User: The surface this minibinder covers is a stretch of β-sheet bordered by helices and loops. The target is a bacterial bifunctional deaminase-reductase C-terminal domain-containing protein from candidate division Zixibacteria.

Target: MKRPFVTLKFARTLDGYIATKTGDSRWISGPESRRYAHKLRSRHDAVLVGVNTVLKDDPRLDVRLVKGKNPLKVIVDSKLRTPLTARVIRIRPKLTILAMTKKASLKKVRQFEKLGIQVLVVPADRSGKVDLKRLFPKLREIGIKKLMVEGGSRILTSFVNQGLADRVVIFISPKILGTGIESLNRTKWKSATARKITQPEVFRLGEDLVLEGKPLD

Starting binder, 65 residues: MIYFFKNEEEFEEVLEEMLEILSKLLEAAKKNGDDDEAVMVELTLSFLENILEEYQERRRRRRRS

A model of the two together, with the target as the first chain:
Amino acid sequence: MKRPFVTLKFARTLDGYIATKTGDSRWISGPESRRYAHKLRSRHDAVLVGVNTVLKDDPRLDVRLVKGKNPLKVIVDSKLRTPLTARVIRIRPKLTILAMTKKASLKKVRQFEKLGIQVLVVPADRSGKVDLKRLFPKLREIGIKKLMVEGGSRILTSFVNQGLADRVVIFISPKILGTGIESLNRTKWKSATARKITQPEVFRLGEDLVLEGKPLD
Amino acid sequence: MIYFFKNEEEFEEVLEEMLEILSKLLEAAKKNGDDDEAVMVELTLSFLENILEEYQERRRRRRRS
């Protein structure tokens, strides 16, 4: 089956448990990490997010912090819940693709198409959502050979659980390490769930760490 | 492999500390029933474990030469 090369990219803090207790899980990466994330966007034909990320964060998904080409923007939105006022819709709409199922409103489809948005109808999976594997040939047909999946967690988890990632890039903010190194126990962890990662790399970008590699499972 | 750390001991210490923290986060995510978080933390742990293993394997080869 014809498919794009898929990079999963996400960011996390080491204090994520604390953030979920406060209800705000947004993390502010350093400027070097933000520039690198934009460089990654420019190296892919398209960036993909789920509709919940659009609703929660209202992202632009463009390249503005570095020199580089803006990617196509793929929004996985089974029922077309993306607002017409969303930044991804209003800014460079001709670069925006909405992937939906047959359950979406025809009225809303016409509204998006009038704005120059491309709409892809994709079969639903067992949960009633866009079937990611059946989305891939449609993305290839429109010229997307390299796809970067930026989130949210539900979409990323779907790619992970279905084994659909060819490359993974993880940005980690180690703020707690800088202030909490004495608070860590010396007890060694024991792995029970290791996936095999080939070509693993780690490097520092300012105050952040970046992990890269290819999962086999 | 990464070469931005001052020395091999600092690199291993950072990775082991991250592994310990993320193991606690995985345990918390499972306890809270946060399945998506658990998957993403487990993936992150897998990366760090493989990075550390590859690093330690390269050190063993260097000692034999």

How does the binder sit there?

Model: Its first helix lies mostly against target loops, while its second crosses the sheet. The structures are computed, and every effect on binding is a judgment drawn from those models rather than a measurement.

User: Round 1 swaps L19→I and F47→L in the binder. L19 touches target W189, and F47 covers a sheet patch including target V168, I170 and L211. What happens?

Model: Predicted binding is essentially unchanged, so the starting design remains the current lead. I19 keeps target W189, while L47 gives up target V168 and G213 and reaches P200. An aromatic ring seems dispensable at 47.

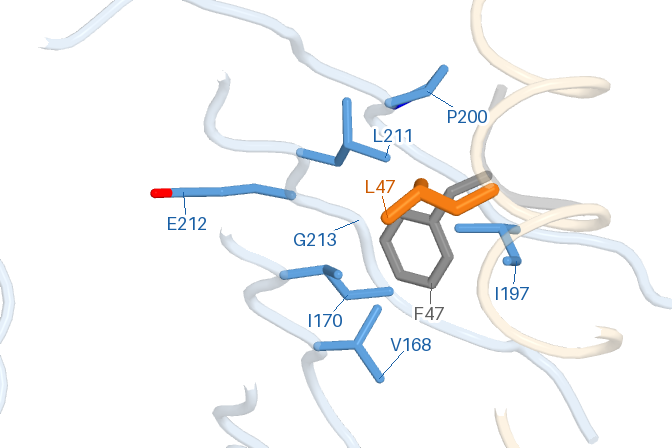
Binder F47→L near target V168, I170 and L211, with the old side chain gray, the new one orange and target residues blue. Only one of the repeated predictions is pictured each time, with dashes for its possible hydrogen bonds; some don't hold up in repeat predictions, and the text doesn't count them.

User: Round 2 tries F11→H, E42→A and I51→M. F11 rests on target V202, E42 on target T193, and I51 on target P200, V202 and L211.

Model: Predicted binding is weaker. H11 has no stable partner, A42 only grazes target T193, and M51 keeps the same neighbors. Losing hydrophobic cover at 11 may contribute, though that swap is not isolated.

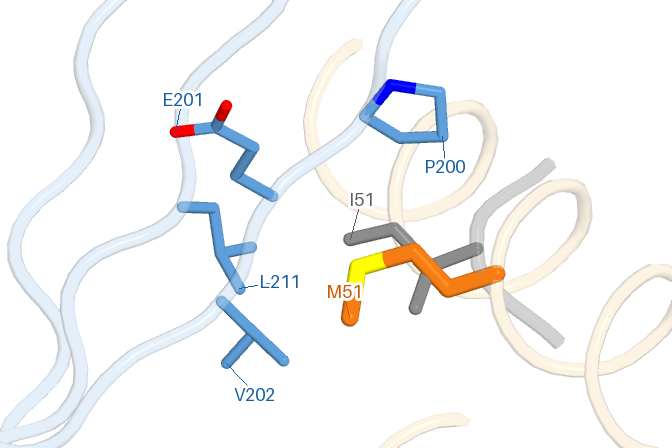
Binder I51→M beside target P200, V202 and L211.

User: What about F4→Q, V39→D and L52→A in round 3? F4 meets target R204, V39 meets target T157 and V160, and L52 has no regular partner.

Model: There is a large predicted loss, and the binder shifts. Q4 and A52 hardly reach the target, and D39 keeps target T157 but loses V160. A carboxylate plausibly suits that partly nonpolar helix face poorly.

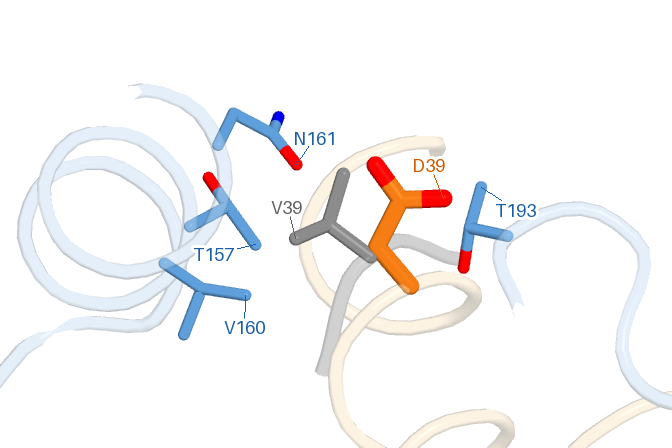
Binder V39→D near target T157 and V160.

User: Round 4 brings E20→D, S23→F and F47→V. E20 touches target N185, S23 touches target W189, and F47 lies on the sheet.

Model: Predicted binding is stronger, and all three swaps enter the current lead. D20 meets target R186, F23 lies against target W189, and V47 retains target I170, I197 and L211. Pairing aromatic rings may help, as may less bulk on the sheet, but the credit cannot be divided.

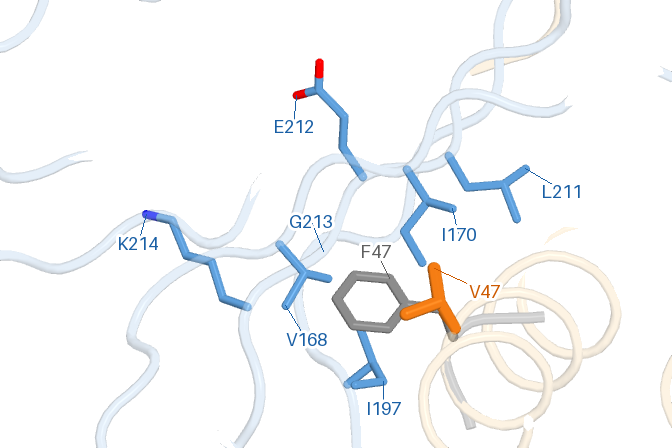
Binder F47→V among target I170, I197 and L211.

User: Round 5 gives that lead F4→M, L22→Y and E53→R. F4 contacts target R204, L22 contacts target L14, and E53 forms a salt bridge with target K190.

Model: Predicted binding stays about level, and the swaps are not kept. M4 moves to target K190 and I197, among others, Y22 hydrogen bonds to the backbone of target T13, and R53 loses the salt bridge. Gains and losses may cancel.

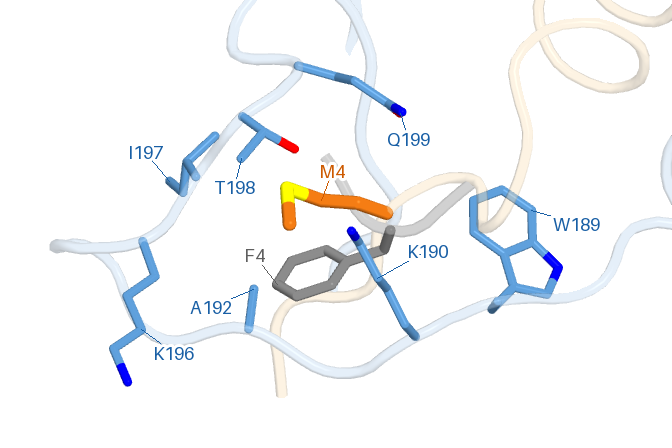
Binder F4→M near target K190, A192 and I197, with the old binder laid onto the new pose.

User: Round 6 has L25→Q, T44→M and S46→Y. L25 touches target A19, T44 touches target I170, and S46 hydrogen bonds to the backbone of target R195.

Model: Predicted binding is sharply reduced, and the binder cannot be placed reliably. Larger side chains at 44 and 46 might hold the second helix off the sheet, but there are no dependable contacts to confirm it.

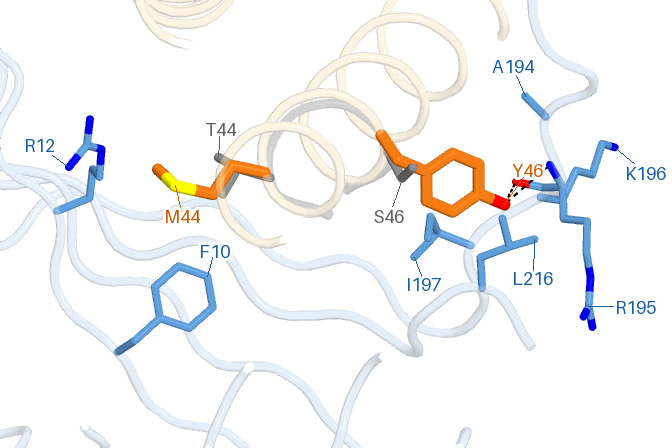
Binder S46→Y and T44→M with target F10, R12, R195 and I197.

User: And L43→W, E53→Y and E54→V in round 7? L43 sits on target F10 and V168, E53 pairs with target K190, and E54 touches target P200.

Model: The set is computed to be strongly unfavorable, leaving the binder's position uncertain. Tryptophan may be too large for the space leucine fills.

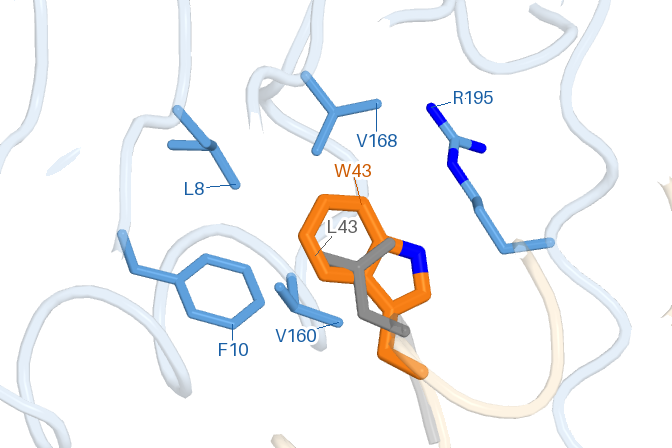
Binder L43→W near target L8, F10 and V168.

User: Round 8 pairs L45→F with E54→L. L45 leans on target W189, and E54 on target P200.

Model: This is a predicted gain, and the current lead takes both swaps. F45 stays on target W189, while L54 only brushes target P200. The binder shifts, bringing its L19 and D20 to target W189 and its K24 to target L184. Fuller enclosure of the tryptophan is a plausible reason, though neither swap is tested alone.

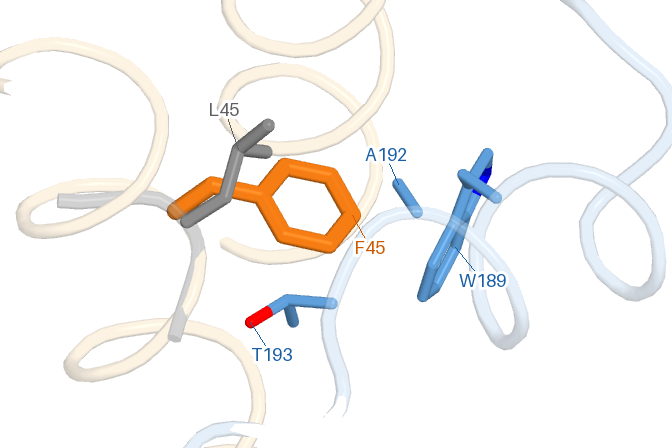
Binder L45→F beside target W189, A192 and T193.

User: Round 9 makes L19→F, E42→V and L43→K. L19 touches target W189, E42 now forms a salt bridge with target R195, and L43 sits on target F10 and V168.

Model: Predicted binding is far weaker, with no trustworthy arrangement of the complex. Burying lysine's charge on a nonpolar patch is probably costly, and valine cannot make the salt bridge.

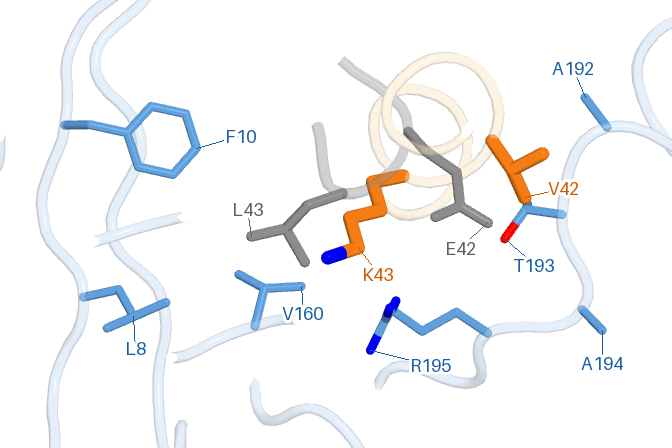
Binder L43→K and E42→V near target F10 and R195, with the variant laid onto the earlier pose.

User: Round 10 tries Y3→Q and K24→A. Y3 has no lasting contact, while K24 lies along target I181 and L184 and hydrogen bonds to the backbone of target E182.

Model: Predicted binding hardly changes, so the current lead stays. Neither new residue holds on to the target, which suggests the lysine's contacts add little overall.

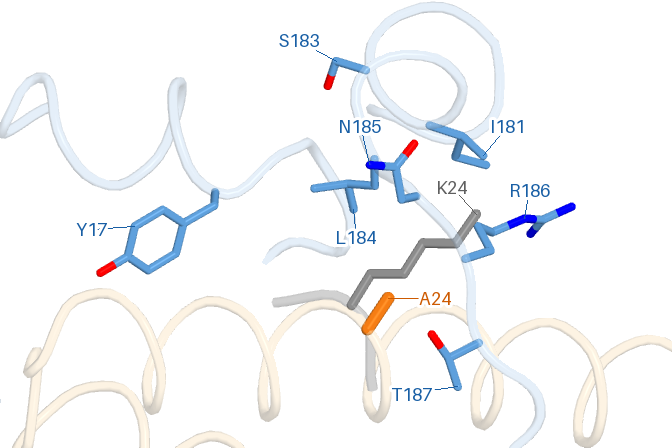
Binder K24→A near target I181 and L184.

User: In round 11 the swaps are K24→L and S46→G. K24 has those same partners, and S46 rests against target R195 and I197.

Model: Predicted binding is reduced. L24 keeps target L184, and G46 scarcely reaches the serine's partners. Since losing the lysine is tolerated in round 10, glycine is the likelier cause, perhaps by removing contact and loosening the helix.

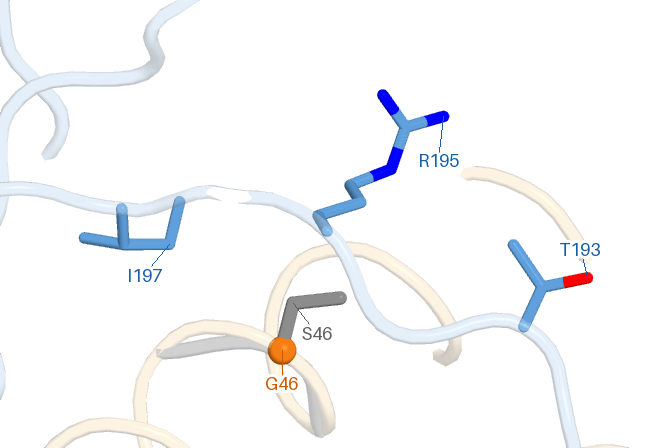
Binder S46→G beside target R195 and I197.

User: Round 12 combines D36→E, S46→D and I51→V. D36 touches target T157, S46 touches target R195 and I197, and I51 spans target P200 to V202 and L211.

Model: The result is a predicted loss. E36 adds a hydrogen bond to target S153, and D46 gains hydrogen bonds and a salt bridge with target R195. However, D46 leaves target I197 and V51 leaves target L211. The polar bonds may not repay the lost packing and the cost of shedding water.

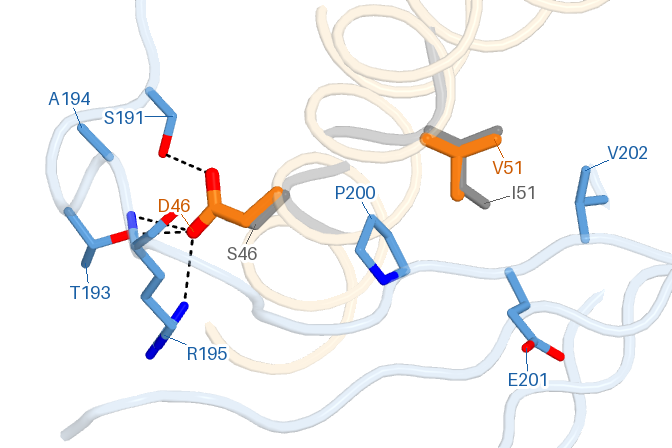
Binder S46→D and I51→V with target T193, R195, P200 and V202.

User: How about F5→L, F11→L and S46→N in round 13? F5 grazes target L209, F11 covers target V202, and S46 meets target R195 and I197.

Model: Predicted binding is much weaker. L5 has no stable contact, L11 and N46 only skim the surface, and binder L19 and D20 lose their hold on target W189. Poorer fit at 11 and 46 could both contribute.

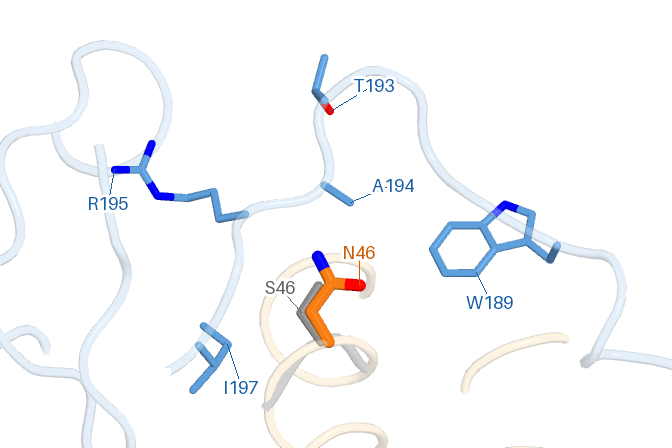
Binder S46→N near target A194, R195 and I197.

User: Round 14 uses F11→M, E42→D and L43→T. F11 contacts target V202, E42 pairs with target R195, and L43 contacts target F10 and V168.

Model: A large predicted loss follows, and no reliable placement emerges. Threonine is shorter, more polar and less suited to a helix than leucine, so it may fill this site poorly.

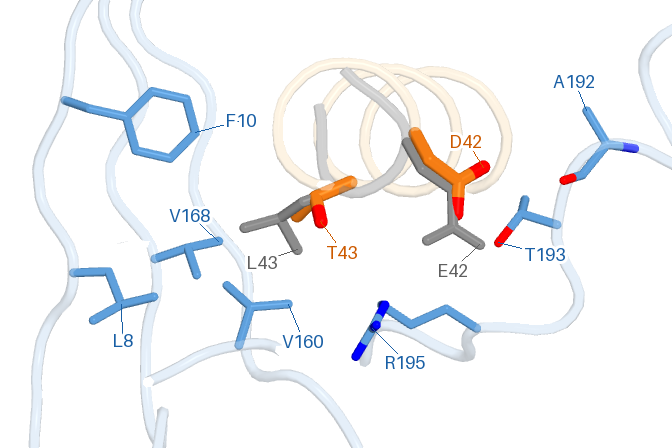
Binder L43→T and E42→D near target F10, V168 and R195, with the variant laid onto the earlier pose.

User: Round 15 has F4→M, L22→R and L54→M. F4 now touches target L209, L22 touches target L14, and L54 brushes target P200.

Model: Together they are computed to be strongly unfavorable. The binder shifts, and M54 settles on target P200, but M4 and R22 lack steady partners. F4→M and L22→Y are tolerated on an earlier lead in round 5, so charge at 22 is a reasonable suspect.

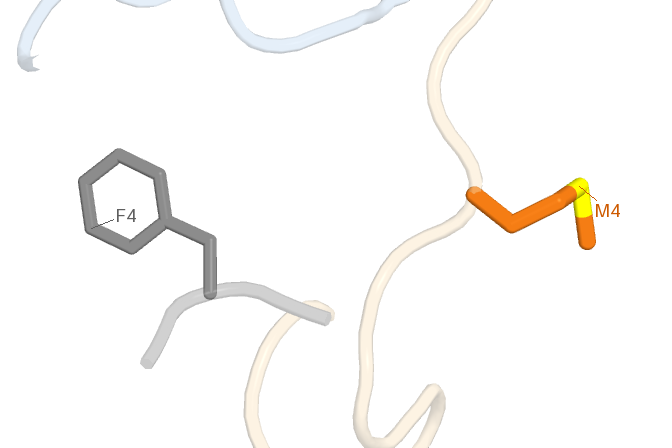
Binder F4→M, with the old binder laid onto the new pose and no target residue close enough to draw.

User: Round 16 tries F5→R and I21→L. F5 lightly touches target L209, and I21 nestles among target L14, I176 and I181.

Model: Predicted binding is greatly reduced. R5 finds no partner, and L21 keeps target L14 and I176 but loses I181. Isoleucine's branching may matter, although such modest contact changes do not explain the size of the drop.

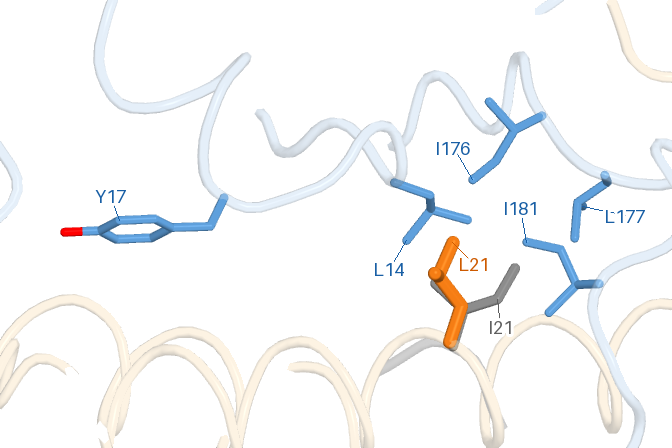
Binder I21→L among target L14, I176 and I181.

User: Round 17 makes L22→H and M40→F. L22 lies on target L14, and M40 on target F10 and L156.

Model: Predicted binding is weaker. H22 adds a hydrogen bond to target R12, and F40 also reaches target S153 and T157. Elsewhere, binder E16 loses its salt bridge with target R186, and binder D20 its hydrogen bond to target W189. The new rings may disturb how the first helix sits.

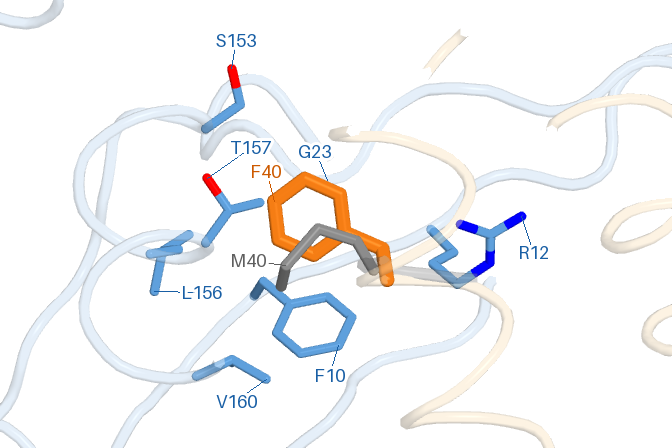
Binder M40→F near target F10, S153, L156 and T157.

User: Round 18 brings I21→V, E37→R and L43→G. I21 touches target L14, I176 and I181, E37 forms a salt bridge with target R12, and L43 covers target F10 and V168.

Model: The predicted loss is large, and where the binder sits is unresolved. Likely contributors are reduced hydrophobic bulk at 21 and 43 and a positive charge facing target R12.

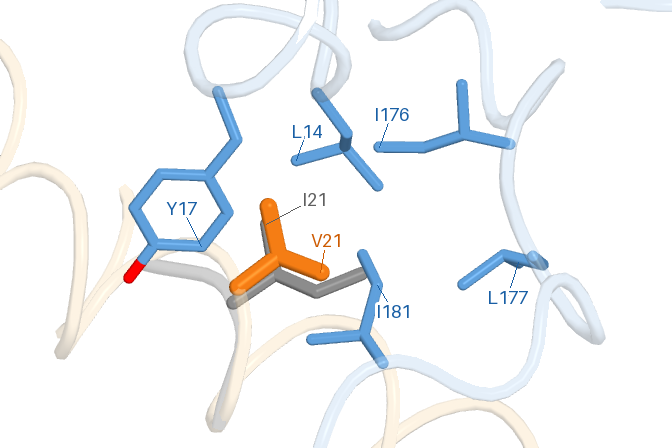
Binder I21→V near target L14, I176 and I181, with the variant laid onto the earlier pose.

User: Which design comes out best overall?

Model: The round 8 design does, with predicted binding improved over the start. It carries E20→D, S23→F, L45→F, F47→V and E54→L.

Its sequence: MIYFFKNEEEFEEVLEEMLDILFKLLEAAKKNGDDDEAVMVELTFSVLENILELYQERRRRRRRS

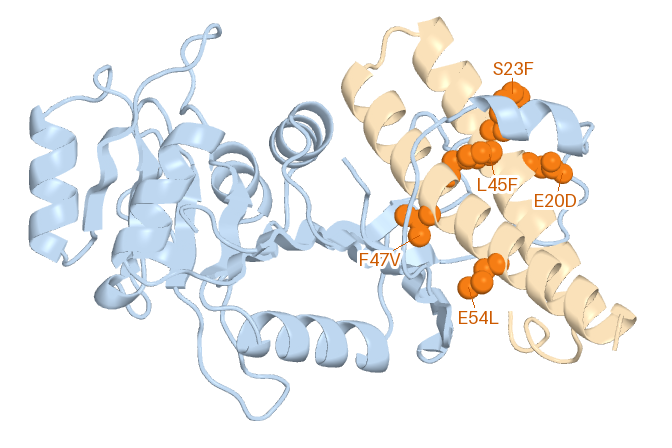
The whole final complex, with the target pale blue, the binder pale orange and side chains that differ from the start as orange spheres.

User: So what does this target want from a binder?

Model: The predictions favor closely fitted hydrophobic side chains, though every round combines swaps, so single-position preferences are inferences. On the second helix, binder M40 and L43 cover target F10, while binder V47 and I51 cover the area around target L211. On the first, binder F11 meets target V202, and binder M18, I21 and L22 gather around target L14. Both predicted gains include a new phenylalanine beside target W189, at binder position 23 or 45. Acidic binder residues 16, 37 and 42 pair with target R186, R12 and R195, respectively.

The predictions particularly favor keeping leucine at binder position 43 and a small serine at 46, since every design replacing either fares worse. They argue against charge at binder positions 22, 39 and 43, and against replacing F11, I21 or I51, even with similar residues. Binder positions 3 and 24 appear more forgiving, and 47 needs no ring. Avoid trading nonpolar packing for extra hydrogen bonds, because more contacts need not mean stronger predicted binding.